# Editing a minibinder against an acetyltransferase

Our target is an acetyltransferase: MSVGYEAVRKLTAVDLIDGFDCGEPALNLFLQRFALTNQKANSAQTYVCCQDGAVVAFYSLAVGSIDPLVAPARVLKGMARHPVPVMILARLAVDQHHQARGLGKAMLKDALMRTAQAADIAGIRCLLVHAKDDTARRWYEAWEFEPSPTDPYHLFLLLKDLKAMLSG

Our starting minibinder is: SLEEELRLEKELLDIMAEIEMLMKELEVQMIKNNIPHGHHGHHGHGNGKPTPKILQLIKEIYELMMKFDAKFEEFYEVVLKRKQ

The two are predicted to dock like this:
């Protein structure tokens, strides 16, 4: 973990967000306009890493539901054919000036930890991510996420595998 | 336009209000069925299984989240054009 970064915690209204720029304008705009609103509604929780009070990375977690037909076989083992409750890593972004310093890895590890802590909610079996491009897809695959049989940019990490990673 | 941006923003906030209402009902159902709930991130001692009602609420919430995401894309494009 790089020196000078604060511990990951929930976004608050006093966090400095106006200067955040991860290189993806839609993600910048979400943080600026909607992350706190989503948090108030409890639809998604946004977690931030700060340096000197300014947000330099964030991710959002939400509860979701997927069609069993799009899930890997390991996710479906022992389940009836019902919609599958999942935790979704909806967004993960690192400020351009702070990229390539291990912060993305630290944010993902924090998301894995929080997913494990929330695992009892409604029978959640896995963490789902939506990779925006091939670079992100390969990055998540290196973390042993498995692609959906129907969409290689939707990747799943089974809860038991996630917990094993945290024990290492 | 600014008018379009404000309309879309209101639509997004309305979707969020719907989600908030359903999330509160979900919490009630989880308590009734002894399922650990909320943002506390802890394991409760409950052994309850998801009920059909809980699964339906999660599905409805997720559908509203997808509706939010689609409307957000529309909003983002309007904001981008106005800022040019």
């Amino acid at each position: 973990m790089s020196v000078g970064y604060e511990a990951v915690r929930k976004l608050t209204a006093v966090d400095l967000i106006d200067g955040f720029d991860c290189g993806e304008p839609a993600l910048n705009l979400f943080l600026q306009r909607f992350a706190l609103t989503n948090q108030k509604a409890n639809s998604a929780q946004t977690y931030v890493c700060c340096q000197d009070g300014a947000v330099v990375a964030f991710y959002s977690l939400a509860v979701g539901s997927i069609d069993p037909l799009v899930a890997p076989a390991r996710v479906l083992k022992g389940m009836a054919r019902h919609p599958v409750p999942v935790m979704i890593l909806a967004r993960l972004a690192v400020d351009q000036h702070h990229q390539a310093r291990g912060l993305g890895k630290a944010m993902l590890k924090d998301a894995l930890m929080r997913t494990a802590q929330a695992a009892d909610i409604a029978g959640i079996r896995c963490l789902l991510v939506h990779a925006k491009d091939d670079t992100a897809r390969r990055w998540y695959e290196a973390w042993e996420f498995e692609p959906s049989p129907t969409d290689p940019y939707h990747l799943f990490l089974l809860l038991k595998d996630l917990k094993a990673m945290l024990s290492g | 336009s600014l008018e379009e941006e404000l309309r879309l923003e209101k639509e997004l906030l309305d979707i969020m209000a719907e989600i908030e209402m359903l999330m509160k009902e979900l919490e009630v159902q989880m308590i009734k069925n002894n399922i650990p709930h909320g943002h506390h991130g802890h394991h409760g001692h409950g052994n309850g299984k998801p009920t059909p009602k809980i699964l339906q609420l999660i599905k409805e919430i997720y559908e509203l989240m997808m509706k939010f995401d689609a409307k957000f894309e529309e909003f983002y494009e309007v904001v981008l054009k106005r800022k040019q």

All structures and binding effects here are computed predictions, not experimental measurements.

## Step 1: L12S/P36D

We begin with binder L12, which rests on target F34 from helix 1, and binder P36, a loop residue against target D120. Here's what L12S/P36D does: it leaves predicted affinity about the same.

Serine still touches F34, while aspartate finds no lasting partner. Binder E9, L13 and F68 pick up target F34, T37 and F30, respectively, perhaps offsetting any loss. The start remains our working design.

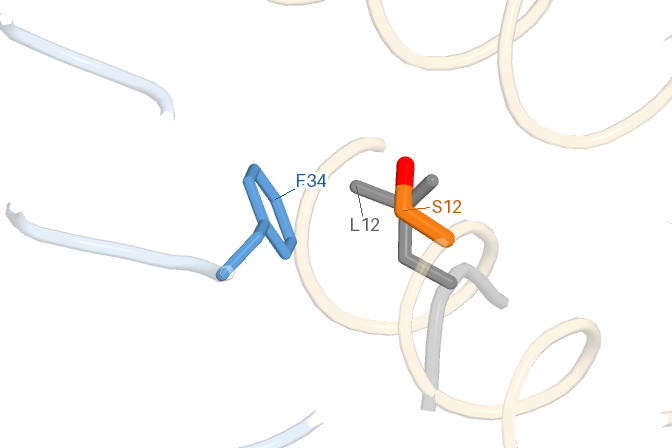
Binder edit L12S beside target F34, with the old side chain gray, the new one orange and the target blue. The close-ups each come from a single predicted structure, whose polar contacts are dashed; the discussion ignores those that don't recur across predictions.

## Step 2: E20P

Binder E20, in helix 1, lies against target A41. Against the working design, E20P likely loses on binding.

The variant has no reliably modelled position on the target. Proline lacks the backbone NH that a helix needs, so it probably distorts this one. We keep glutamate.

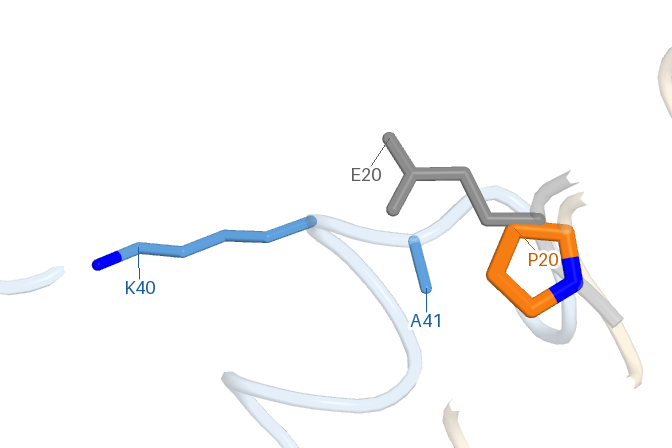
Binder edit E20P with target K40 and A41.

## Step 3: F75R

Over in helix 2, binder F75 covers target L29 and F34. In this binder, F75R is predicted to reduce binding.

No convincing complex emerges, plausibly because a charged group makes a poor partner for two greasy side chains. We set it aside.

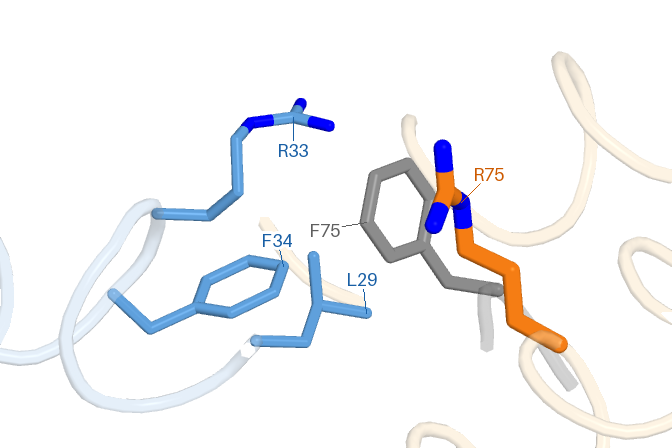
Binder edit F75R with target L29, R33 and F34.

## Step 4: L12V

Back to binder L12 and its partner, target F34. The L12V variant is expected to bind less tightly than the working design.

Its placement is uncertain, so we have no contacts to consult. Size alone seems an unlikely reason, since serine is tolerated alongside P36D; valine's branching next to the backbone may fit this helix poorly. Leucine stays.

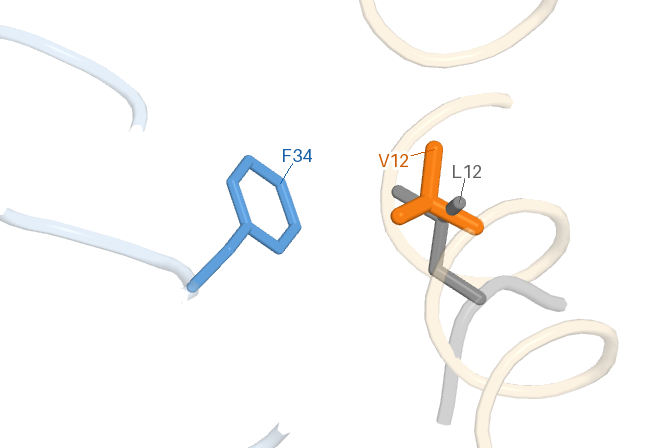
Binder edit L12V beside target F34.

## Step 5: E9K

Binder E9, in helix 1, only grazes target R33 and F34. After E9K, predicted binding deteriorates.

There is no dependable arrangement to inspect, but swapping a negative charge for a positive one near R33 could turn attraction into repulsion. We keep E9.

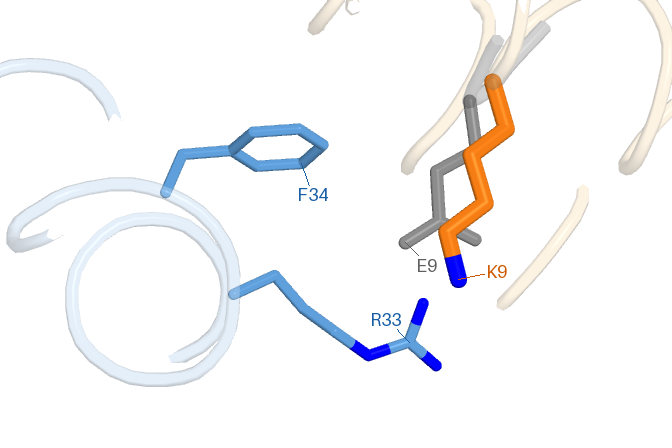
Binder edit E9K, overlaid on the earlier design's pose, with target R33 and F34.

## Step 6: Y76R

Let's talk about Y76R, which replaces a helix 2 tyrosine lying across target P25, A26 and L29. It hurts modelled binding.

The binder can no longer be placed with confidence. As at position 75, arginine probably brings charge to a surface that is largely nonpolar. The working design is unchanged.

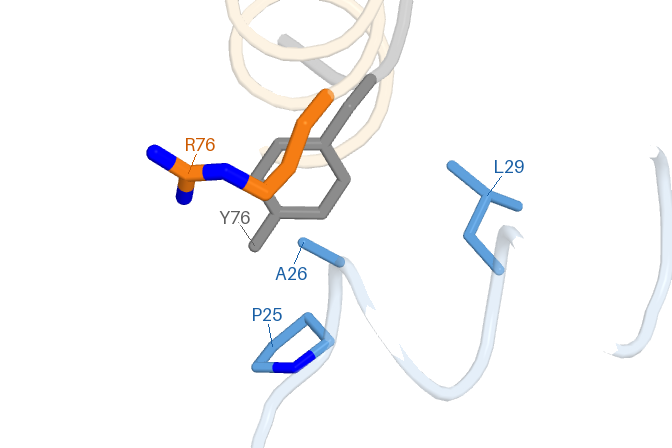
Binder edit Y76R with target P25, A26 and L29.

## Step 7: E20M/F75A

Now take binder E20, on target A41, together with binder F75, on target L29 and F34. Here's what E20M/F75A does: it lowers predicted affinity.

The bound geometry is unresolved. Losing the aromatic ring is a reasonable suspect, though we cannot separate it from the methionine's effect. Neither edit goes forward.

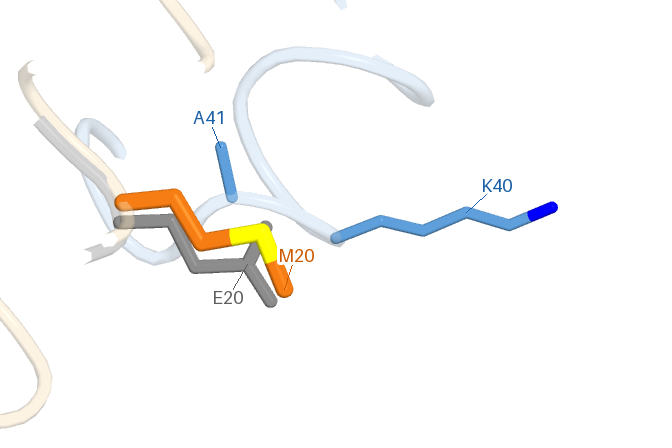
Binder edit E20M with target K40 and A41.

## Step 8: M16H

Binder M16 reaches from helix 1 to target T37 and N38. Compared with the working design, M16H likely loses on binding.

We get no trustworthy view of the new contacts. A rigid ring may fit badly where methionine can bend, and we leave this edit behind.

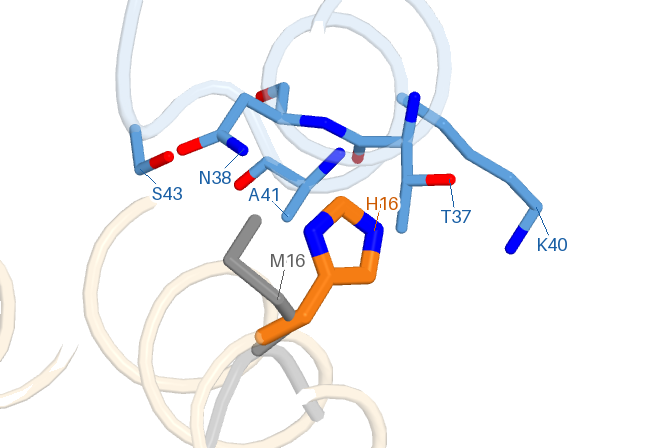
Binder edit M16H, overlaid on the earlier design's pose, with target T37, N38, K40, A41 and S43.

## Step 9: E5W/H43Y

Binder E5, early in helix 1, forms a salt bridge with target R33, while binder H43 sits in the loop without a regular partner. Together, E5W/H43Y reduces computed binding.

How this variant docks is unclear. Tryptophan cannot make the salt bridge, which may explain the loss, although the loop edit could contribute. We take neither.

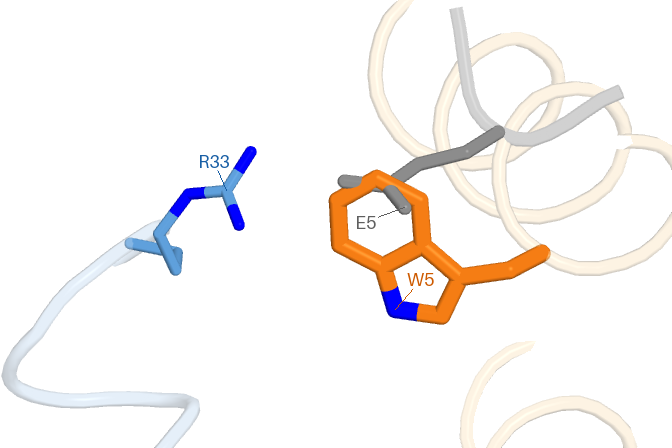
Binder edit E5W beside target R33.

## Step 10: I58M

Binder I58, in helix 2, makes only glancing contact with target V63, G64, S65, P85 and A122. The I58M variant is predicted to bind far more tightly than the working design.

Methionine settles against target G64, S65, P85 and A122, and its backbone hydrogen-bonds to that of S65. Binder L55 adds a backbone hydrogen bond to target S65 and contact with target H82. Binder M23 gains target V63, while binder Y62 gives up target G64 and S65.

The longer, unbranched side chain probably lets the helix sit snugly against the target strand. This becomes the working design.

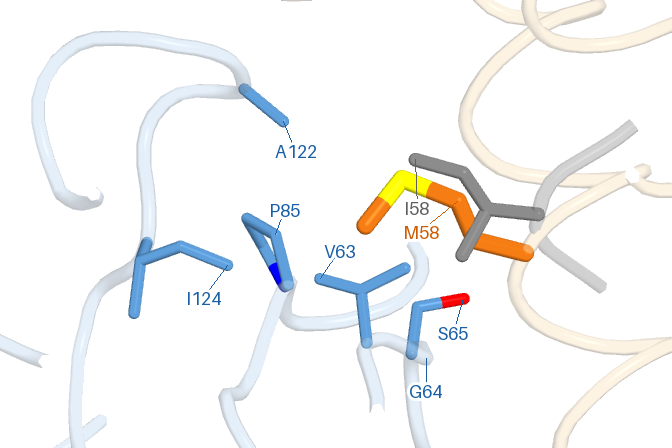
Binder edit I58M with target V63, G64, S65, P85, A122 and I124.

## Step 11: M65H

Further along helix 2, binder M65 now touches target A62 and I88. After M65H, predicted binding improves.

Histidine rests against target S43 and A62 and hydrogen-bonds to the S43 backbone. Next door, binder M66 gains target H130. Supplying a polar partner while still filling the space may account for the gain. We carry H65 forward.

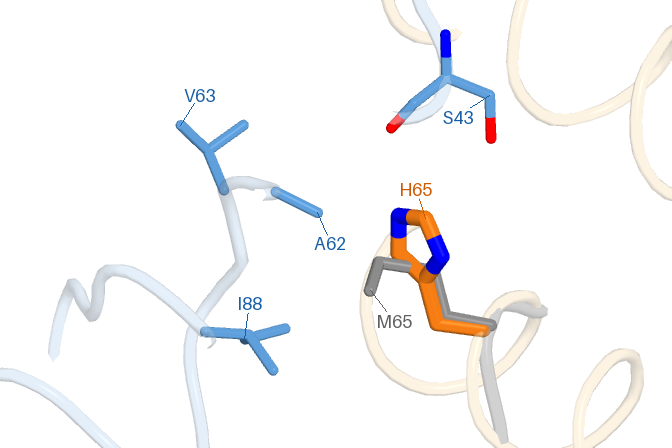
Binder edit M65H with target S43, A62, V63 and I88.

## Step 12: Y76V

Let's talk about Y76V, where the binder's tyrosine currently leans on target A26 and L29. It helps modelled binding.

Valine keeps both partners, binder L80 reaches target P25, and binder Y62 regains target S65. Recalling the arginine result, we can infer that this site prefers nonpolar character without needing a large ring. V76 joins the working design.

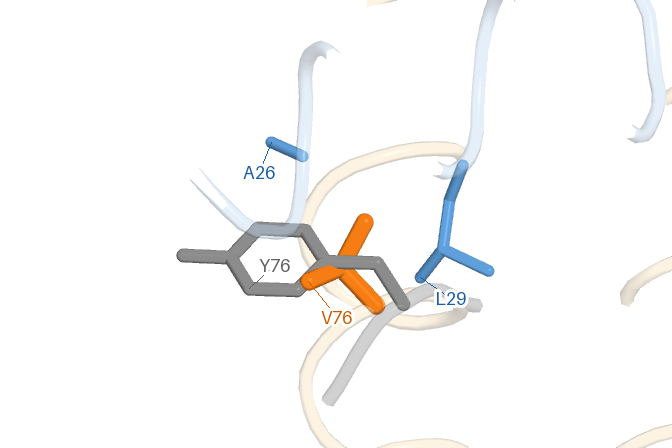
Binder edit Y76V with target A26 and L29.

## Step 13: M16Q

Binder M16 still lies against target T37 and N38. Here's what M16Q does: it keeps expected affinity roughly unchanged.

Glutamine hydrogen-bonds to both and also touches target A41, while binder F68 loses target F30. The new bonds may merely repay the cost of stripping water from the amide. We stay with the working design.

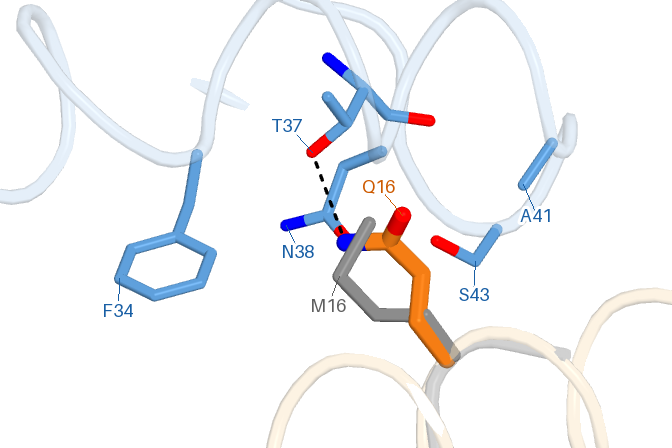
Binder edit M16Q with target F34, T37, N38, A41 and S43.

## Step 14: L12V/M66Y

Binder L12 meets target F34, and binder M66, in helix 2, meets target H130. Against the working design, L12V/M66Y likely loses on binding.

Both replacements keep their partners, but the surroundings shift. Target F34 gains binder L13 and M16 and loses binder E9 and F68, and binder Y62 leaves target S65. Valine is suspect from step 4, though tyrosine's share is unknown. We drop both.

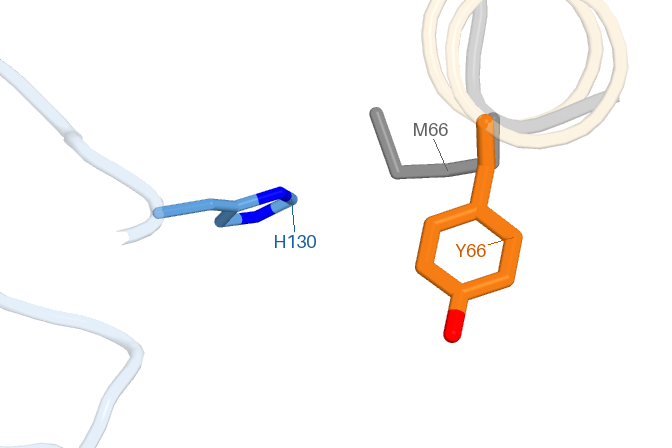
Binder edit M66Y beside target H130.

## Step 15: M16V/F75W

Binder M16 contacts target T37 and N38, while binder F75 at this point rests on target F34. In this binder, M16V/F75W is predicted to boost binding.

Valine retains only N38, whereas tryptophan spreads over target L29, R33 and F34. Binder E9 and V79 lose target F34 and L29, respectively. The broader ring may cover this patch better, but neither edit is tested alone, so the credit belongs to the pair. Both enter the working design.

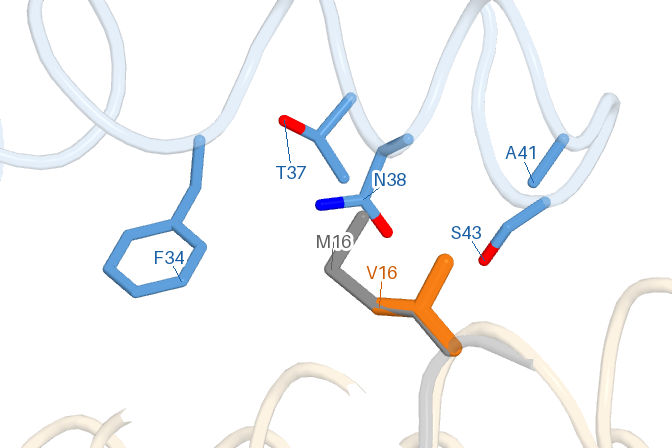
Binder edit M16V with target F34, T37, N38, A41 and S43.

## Step 16: L13G/E20L

In helix 1, binder L13 just brushes target F34 and T37, and binder E20 sits against target A41. The L13G/E20L variant is expected to bind less tightly than the working design.

Leucine keeps A41, but glycine makes no stable contact. Binder V16 loses target N38, and binder F68 loses target F30. Glycine may loosen the helix, though removing the glutamate could matter too. Neither is kept.

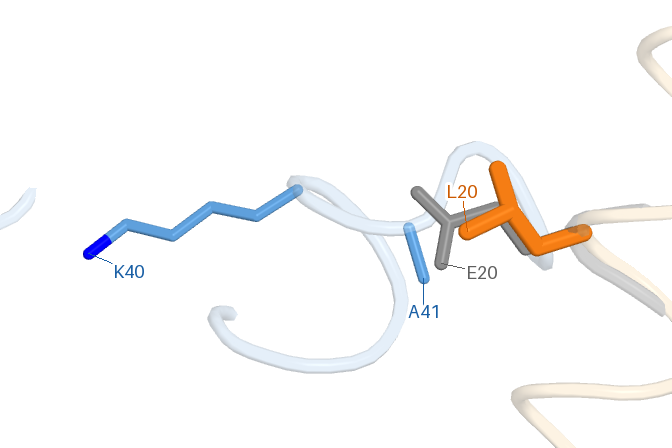
Binder edit E20L with target K40 and A41.

## The design with M16V/I58M/M65H/F75W/Y76V

The best design in this series, predicted to bind far better than the start, is: SLEEELRLEKELLDIVAEIEMLMKELEVQMIKNNIPHGHHGHHGHGNGKPTPKILQLMKEIYELHMKFDAKFEEWVEVVLKRKQ

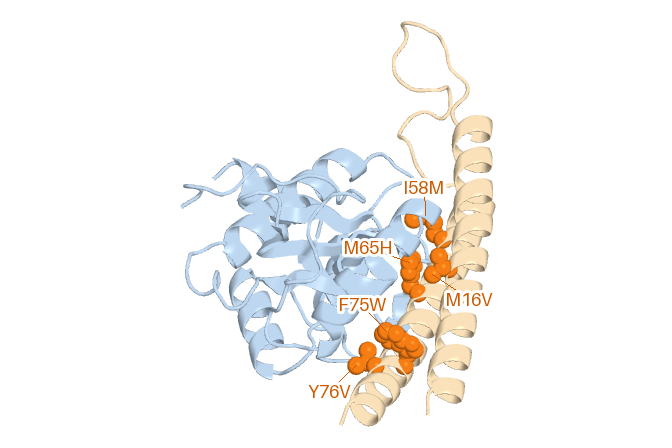
The whole final complex, with the target pale blue, the binder pale orange and side chains that differ from the start as orange spheres.

## What this target wants

The predictions favor an interface carried largely by binder helix 2. The clearest preference is flexible methionine at 58, against target G64, S65, P85 and A122, with backbone hydrogen bonds to S65. They also favor histidine at binder 65, bonding to the backbone of target S43, and compact, nonpolar valine at binder 76. An aromatic at binder 75 appears to suit target L29 and F34. Binder F68 and F72 pack into the same patch, and binder D69 forms a salt bridge with target R91, though these three go untested.

On binder helix 1, the predictions favor keeping glutamate at 9 near target R33, leucine at 12 and glutamate at 20. Position 16 accepts methionine, glutamine or, alongside W75, valine.

They argue against arginine at binder 75 or 76, lysine at 9, valine at 12, histidine at 16, and proline or possibly glycine within helix 1.